Engineer: The target is small ribosomal subunit protein bS6 from a Chlamydiota bacterium: MSKQQRVRLYEGMYILKSTLGEEAHQKALERIFGIITAQGGEVKKLFDMGRRRLAYEIKENREGHYILIFFEAPSSGLIEINRENGFHEDLLRSMIITAEVVPEEISFKQLVQV

The starting minibinder is: GEFVAALNVKGDPPYAKGQLELMVKKLEEEAKKSPKNQKRIEKAAEEVKKMIKAGVTNASIVFIFKD

In silico complex, binder last:
């Protein structure tokens, strides 16, 4: 433990606009990765959860592309990661919480977010 | 160790409310697992509940709780 800042494992559920074409979607993902790596983080695993209707979409047609990312980062970088996620035009939501393990597989029931 | 909960949500009011409610759920679940931080995490959850009542439509939130 020779470093001043210790990395921690996080899980982030990201919802991207579902209207992006394939190339724009990939670029939006790469920007998410760049926001993490700019703070000294490292993406450990990504689960593409697919396109899903948002919980509040009856009057407004709302779908999102759900992506679950496990990544390591210094905790001091989370404020900036969250701030930069706010500037990401194609990212509808990011919710990041501390995680204990990177799972090998994801059960839909364990990861379904409302 | 530490627990972090960070949220960035953009959208109309029903979407923002749902996402804030999810954050409350995650905070409340973590409070049960963390005796040292339980009161602080519960207070953070109450602050998010206040944002829901106020009709907040865009949110950028970071909570950091250390052992």
């Amino acid at each position: 433990m020779s470093k001043q800042q210790r990395v921690r494992l996080y899980e982030g559920m990201y919802i991207l606009k579902s209207t992006l074409g394939e190339e724009a979607h990939q670029k939006a993902l790469e920007r998410i990765f760049g926001i993490i790596t700019a703070q000294g983080g490292e993406v450990k695993k990504l689960f593409d959860m697919g396109r899903r209707r948002l919980a509040y979409e009856i009057k407004e047609n709302r779908e999102g592309h759900y992506i679950l990312i496990f990544f390591e980062a210094p905790s001091s970088g989370l404020i900036e990661i969250n701030r930069e996620n706010g500037f990401h035009e194609d990212l509808l939501r990011s919710m990041i919480i501390t995680a204990e393990v990177v799972p090998e597989e994801i059960s839909f029931k364990q990861l379904v977010q409302v | 160790g530490e627990f972090v909960a960070a949220l960035n949500v953009k959208g109309d009011p029903p979407y923002a409310k749902g996402q804030l409610e999810l954050m409350v759920k995650k905070l409340e679940e973590e409070a049960k697992k963390s005796p040292k931080n339980q009161k602080r995490i519960e207070k953070a959850a109450e602050e998010v509940k206040k944002m829901i009542k106020a009709g907040v439509t865009n949110a950028s939130i970071v909570f950091i709780f250390k052992d």

Analyst: Every structure here, and every gain, loss or tie, is computed rather than measured.

Engineer: What does Y15F do to the binder?

Analyst: It is predicted to boost binding and becomes the reference. On the binder's first helix, Tyr15 lies against target Leu54 and Arg93, while Phe15 meets Leu54 and Leu92. Dropping the hydroxyl probably suits these leucines.

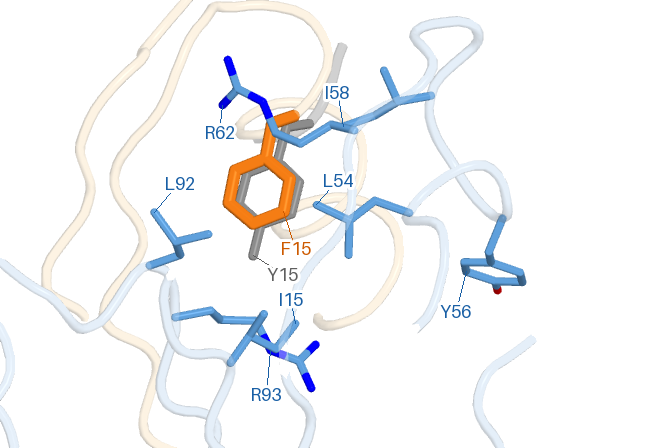
Y15F near target Leu54, Leu92 and Arg93, with the old side chain gray, the new one orange and target residues blue. The close-ups each come from a single predicted structure, whose polar contacts are dashed; the discussion ignores those that don't recur across predictions.

Engineer: And D12L, in the binder's loop?

Analyst: That is a far poorer predicted binder. Asp12 forms a salt bridge with target Arg62, despite the like-charged Glu60 nearby. Leucine cannot pair with a charge, which may matter, but the variant has no reliable placement to inspect.

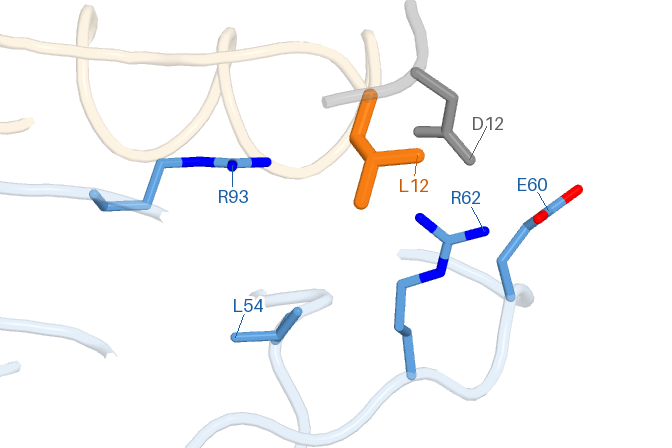
D12L near target Glu60 and Arg62.

Engineer: What about A6F with I61T?

Analyst: The modelled interface deteriorates sharply, leaving no trustworthy arrangement. Binder Ala6 nestles against target Asn82 and pairs backbones with Ile96, while binder Ile61 hydrogen-bonds to Asn82 through its backbone. Phenylalanine might crowd this spot, but neither swap can be blamed alone.

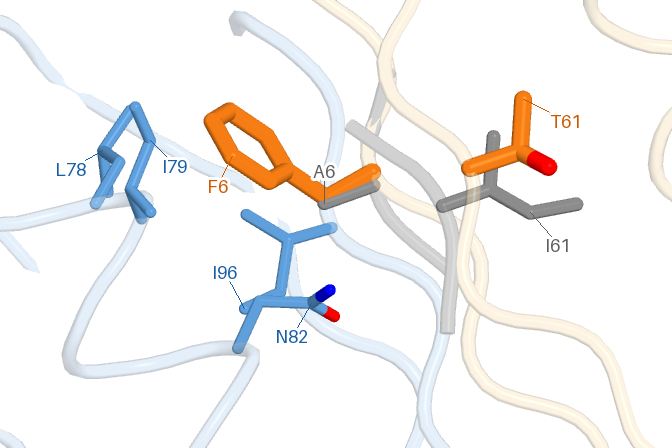
A6F and I61T near target Asn82 and Ile96.

Engineer: How does A5V fare?

Analyst: It is computed to be favorable and joins the reference. In the binder's first strand, Ala5 only grazes target Ile96, whereas Val5 rests on Ile97. Valine suits strands and plausibly adds hydrophobic burial. Elsewhere, binder Glu2 gains a salt bridge to target Arg8, while Asp12 loses its own.

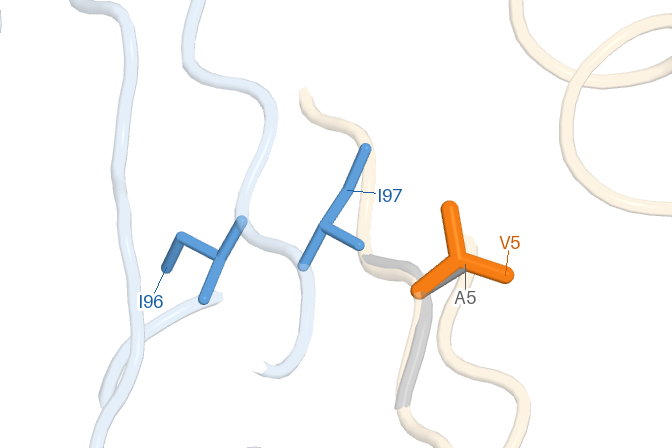
A5V beside target Ile96 and Ile97.

Engineer: And N8I, along the same strand?

Analyst: It is expected to be a much weaker binder, with no dependable bound position. Binder Asn8 hydrogen-bonds to the backbone of target Asn82, touches Asn85 and pairs backbones with Ser94. Isoleucine cannot make that side-chain bond, a likely cause.

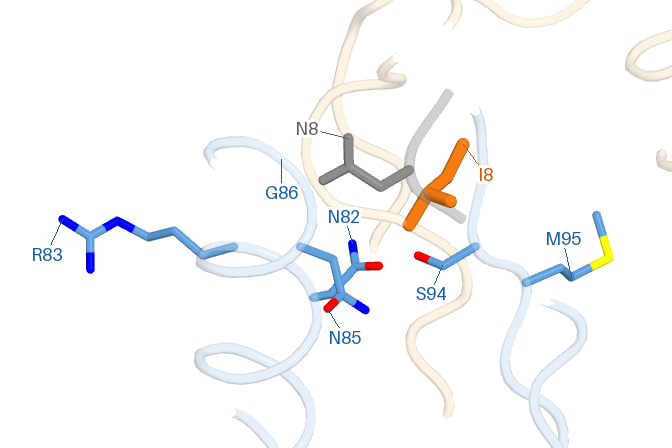
N8I laid onto the earlier design's pose, near target Asn82, Asn85 and Ser94.

Engineer: What happens with D12M?

Analyst: It is predicted to diminish binding. Binder Asp12 has no stable contact in this reference, and methionine merely brushes target Glu60 and Arg62, so the contacts leave the loss unexplained.

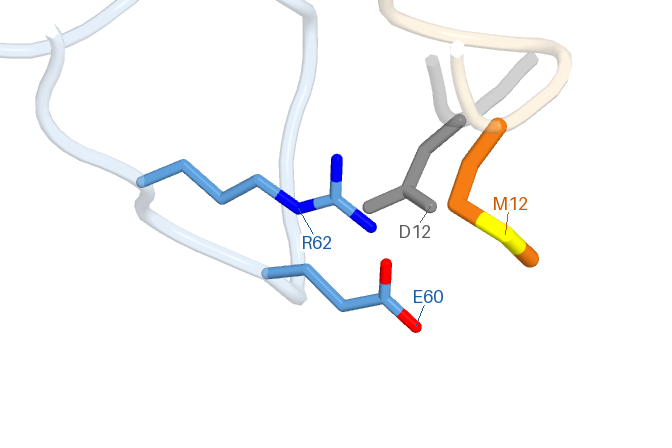
D12M near target Glu60 and Arg62.

Engineer: And F15I?

Analyst: This swap is computed to be strongly unfavorable. Binder Phe15 now touches target Ile15, Leu54 and Arg93. Isoleucine keeps the latter two and adds a backbone hydrogen bond to Arg93, but misses the target's Ile15. Its shorter, branched shape may fill the patch poorly.

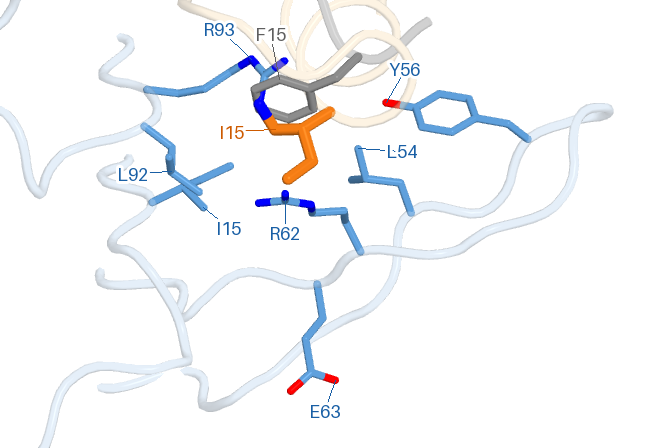
F15I among target Ile15, Leu54 and Arg93.

Engineer: What does M23L do on that helix?

Analyst: It gives a poorer predicted binder. Both side chains only skim target Met95, so the contacts offer no clear reason.

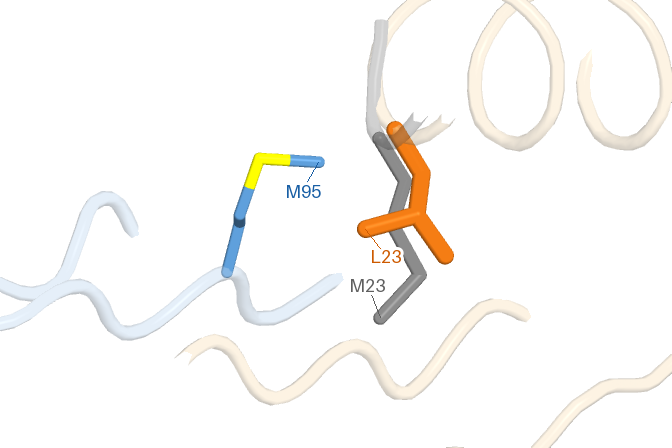
M23L beside target Met95.

Engineer: And I64P, in the binder's second strand?

Analyst: The modelled interface deteriorates. Ile64 lightly touches target Ser75 and Ile79, while proline holds no contact, and binder Glu2 loses its bonds to target Arg8 and Tyr10. Lacking a backbone NH, proline may disturb the sheet.

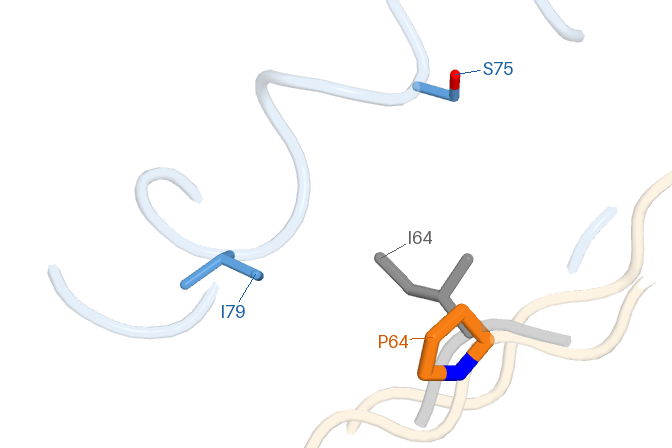
I64P near target Ser75 and Ile79.

Engineer: How about Q19W together with K26I?

Analyst: The pair is expected to make a stronger binder, and both enter the reference. Binder Gln19 touches and hydrogen-bonds to target Arg93; tryptophan spreads over Ile15, Ile58, Arg93 and Met95 and bonds to Glu60. Binder Lys26 rests on target Ile97, and isoleucine adds Met95 and Val114. Greater hydrophobic coverage may help, though the credit cannot be divided.

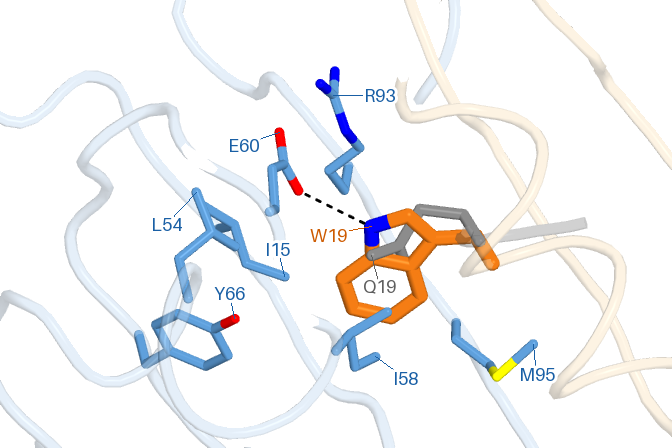
Q19W near target Ile15, Ile58, Glu60, Arg93 and Met95.

Engineer: What about K66E?

Analyst: Predicted binding is essentially unchanged, so the reference stays. Either residue scarcely reaches target Ser75 from the binder's second strand, suggesting that charge matters little here.

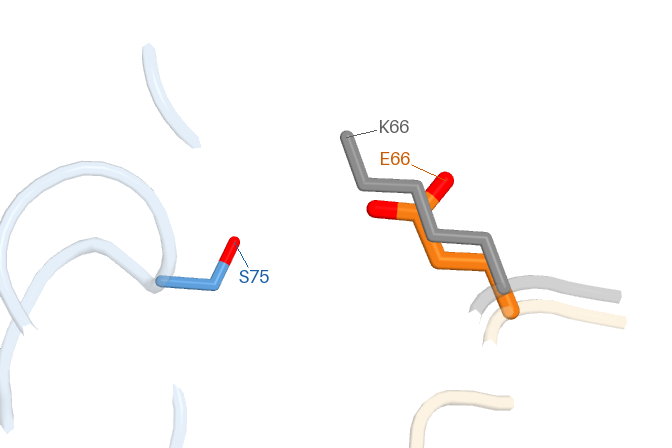
K66E near target Ser75.

Engineer: And A16V?

Analyst: It is predicted to diminish binding greatly. Neither residue at this binder helix position steadily touches the target, yet binder Lys10 loses contacts with target Asn85, Gly86 and Arg93. The effect may be indirect, with bulkier valine upsetting the binder's own packing.

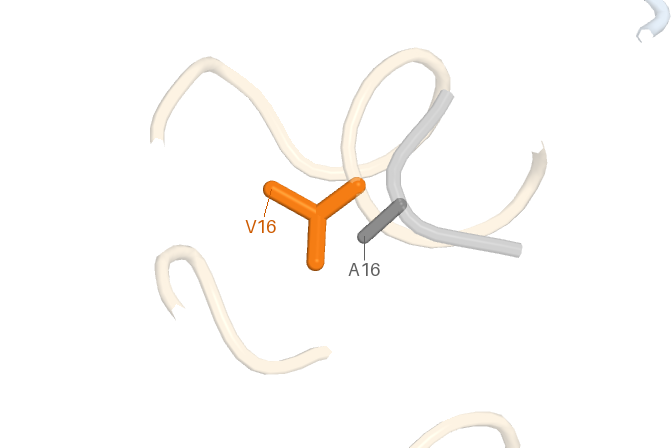
A16V, with no target residue close enough to draw.

Engineer: What comes of L22F?

Analyst: It is computed to be about neutral and is not kept. Binder Leu22 leans on target Met95, and phenylalanine also reaches Ile58, Val112 and Val114. Binder Glu2 loses its salt bridge to target Arg8, however, which could offset the extra packing.

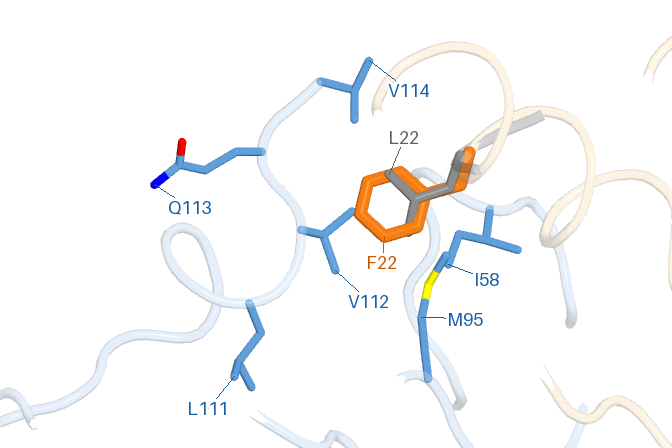
L22F among target Ile58, Met95, Val112 and Val114.

Engineer: And L7F, in the first strand?

Analyst: The modelled interface deteriorates severely. Both residues touch target Met95 and hydrogen-bond to Asn82 through the backbone, so their contacts do not explain it. The ring may be too bulky, and binder Glu2 again loses its salt bridge.

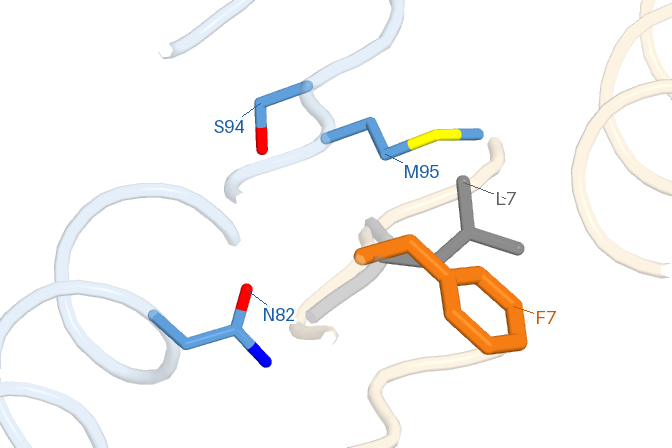
L7F near target Asn82 and Met95.

Engineer: What about E2F with F15L?

Analyst: Predicted binding holds about level, and the reference stands. Binder position 2 trades a salt bridge with target Arg8 and a hydrogen bond to Ser75 for packing against both and Tyr10. Binder position 15 shifts from target Ile58, Lys59 and Glu60 to Glu60, Asn61, Arg62 and Arg93. Either both swaps are tolerated or their effects cancel.

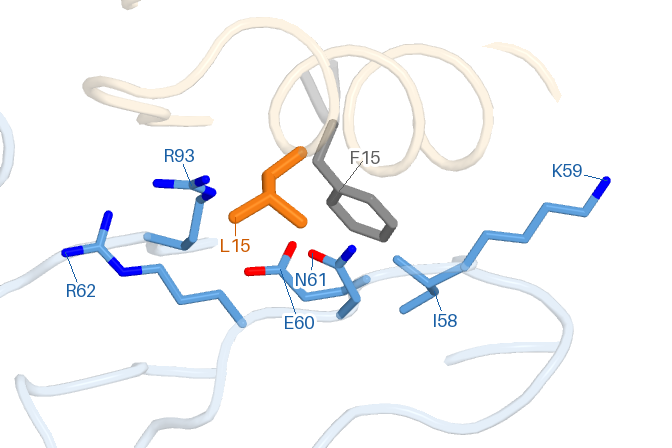
F15L near target Ile58, Lys59, Glu60, Asn61, Arg62 and Arg93.

Engineer: And D12H?

Analyst: It is expected to be a weaker binder. Binder Asp12 just brushes target Arg62, and histidine just brushes Arg93. Like leucine and methionine, it removes a negative charge near arginines, a possible shared cause.

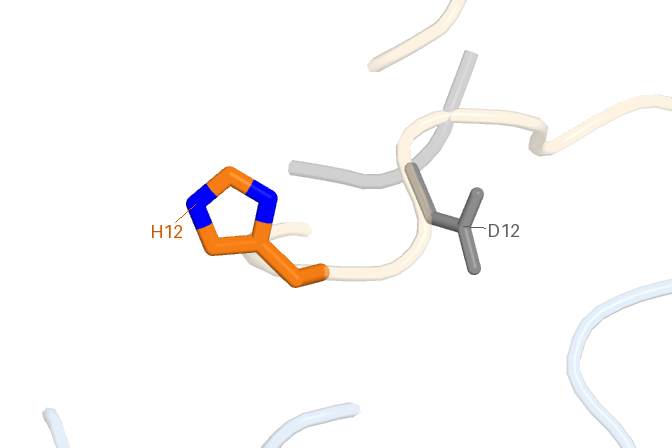
D12H with the old binder laid onto the new pose and no target residue close enough to draw.

Engineer: How does W19S fare?

Analyst: It is a better predicted binder and becomes the reference. Serine gives up tryptophan's broad packing and bond to target Glu60 for a hydrogen bond to Arg93. Binder Leu7 gains contact with target Arg93, and binder Asn8 with Asn85 and Gly86. A small residue may let the strand settle closer; the ring is evidently dispensable in the model.

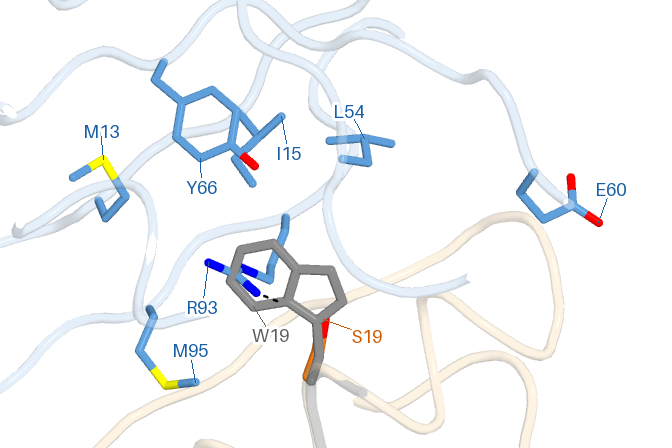
W19S near target Ile15, Glu60, Arg93 and Met95.

Engineer: Which design comes out best overall?

Analyst: The one carrying A5V, Y15F, Q19S and K26I, a far better predicted binder than the start, with a confidently modelled interface: GEFVVALNVKGDPPFAKGSLELMVKILEEEAKKSPKNQKRIEKAAEEVKKMIKAGVTNASIVFIFKD

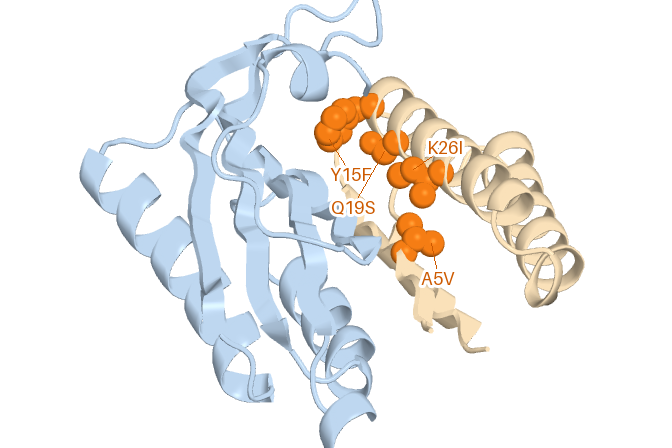
The final complex, with the target pale blue, the binder pale orange and side chains that differ from the start as orange spheres.

Engineer: So what does this target want from a binder?

Analyst: The predictions favor a strand whose residues 4, 6, 8 and 10 pair backbones with target Thr98, Ile96, Ser94 and Leu92. Along it, they favor valine at 5 against target Ile97, leucine at 7, and Asn8 and Lys10 bonding to the target backbone around Asn82 to His88. Binder residues 60 to 62 also hold target Asn82.

On the helix, they favor Phe15 against the target's Ile15, Leu54 and Leu92, small polar Ser19 bonding to Arg93, and hydrophobic residues at 22 and 26 over Met95. In the loop, Asp12 near target Arg62 beats every replacement tried.

They argue against extra bulk at binder positions 7 and 16, isoleucine at 8 or 15, leucine at 23, proline at 64, and A6F combined with I61T. More contact alone does not ensure better predicted binding.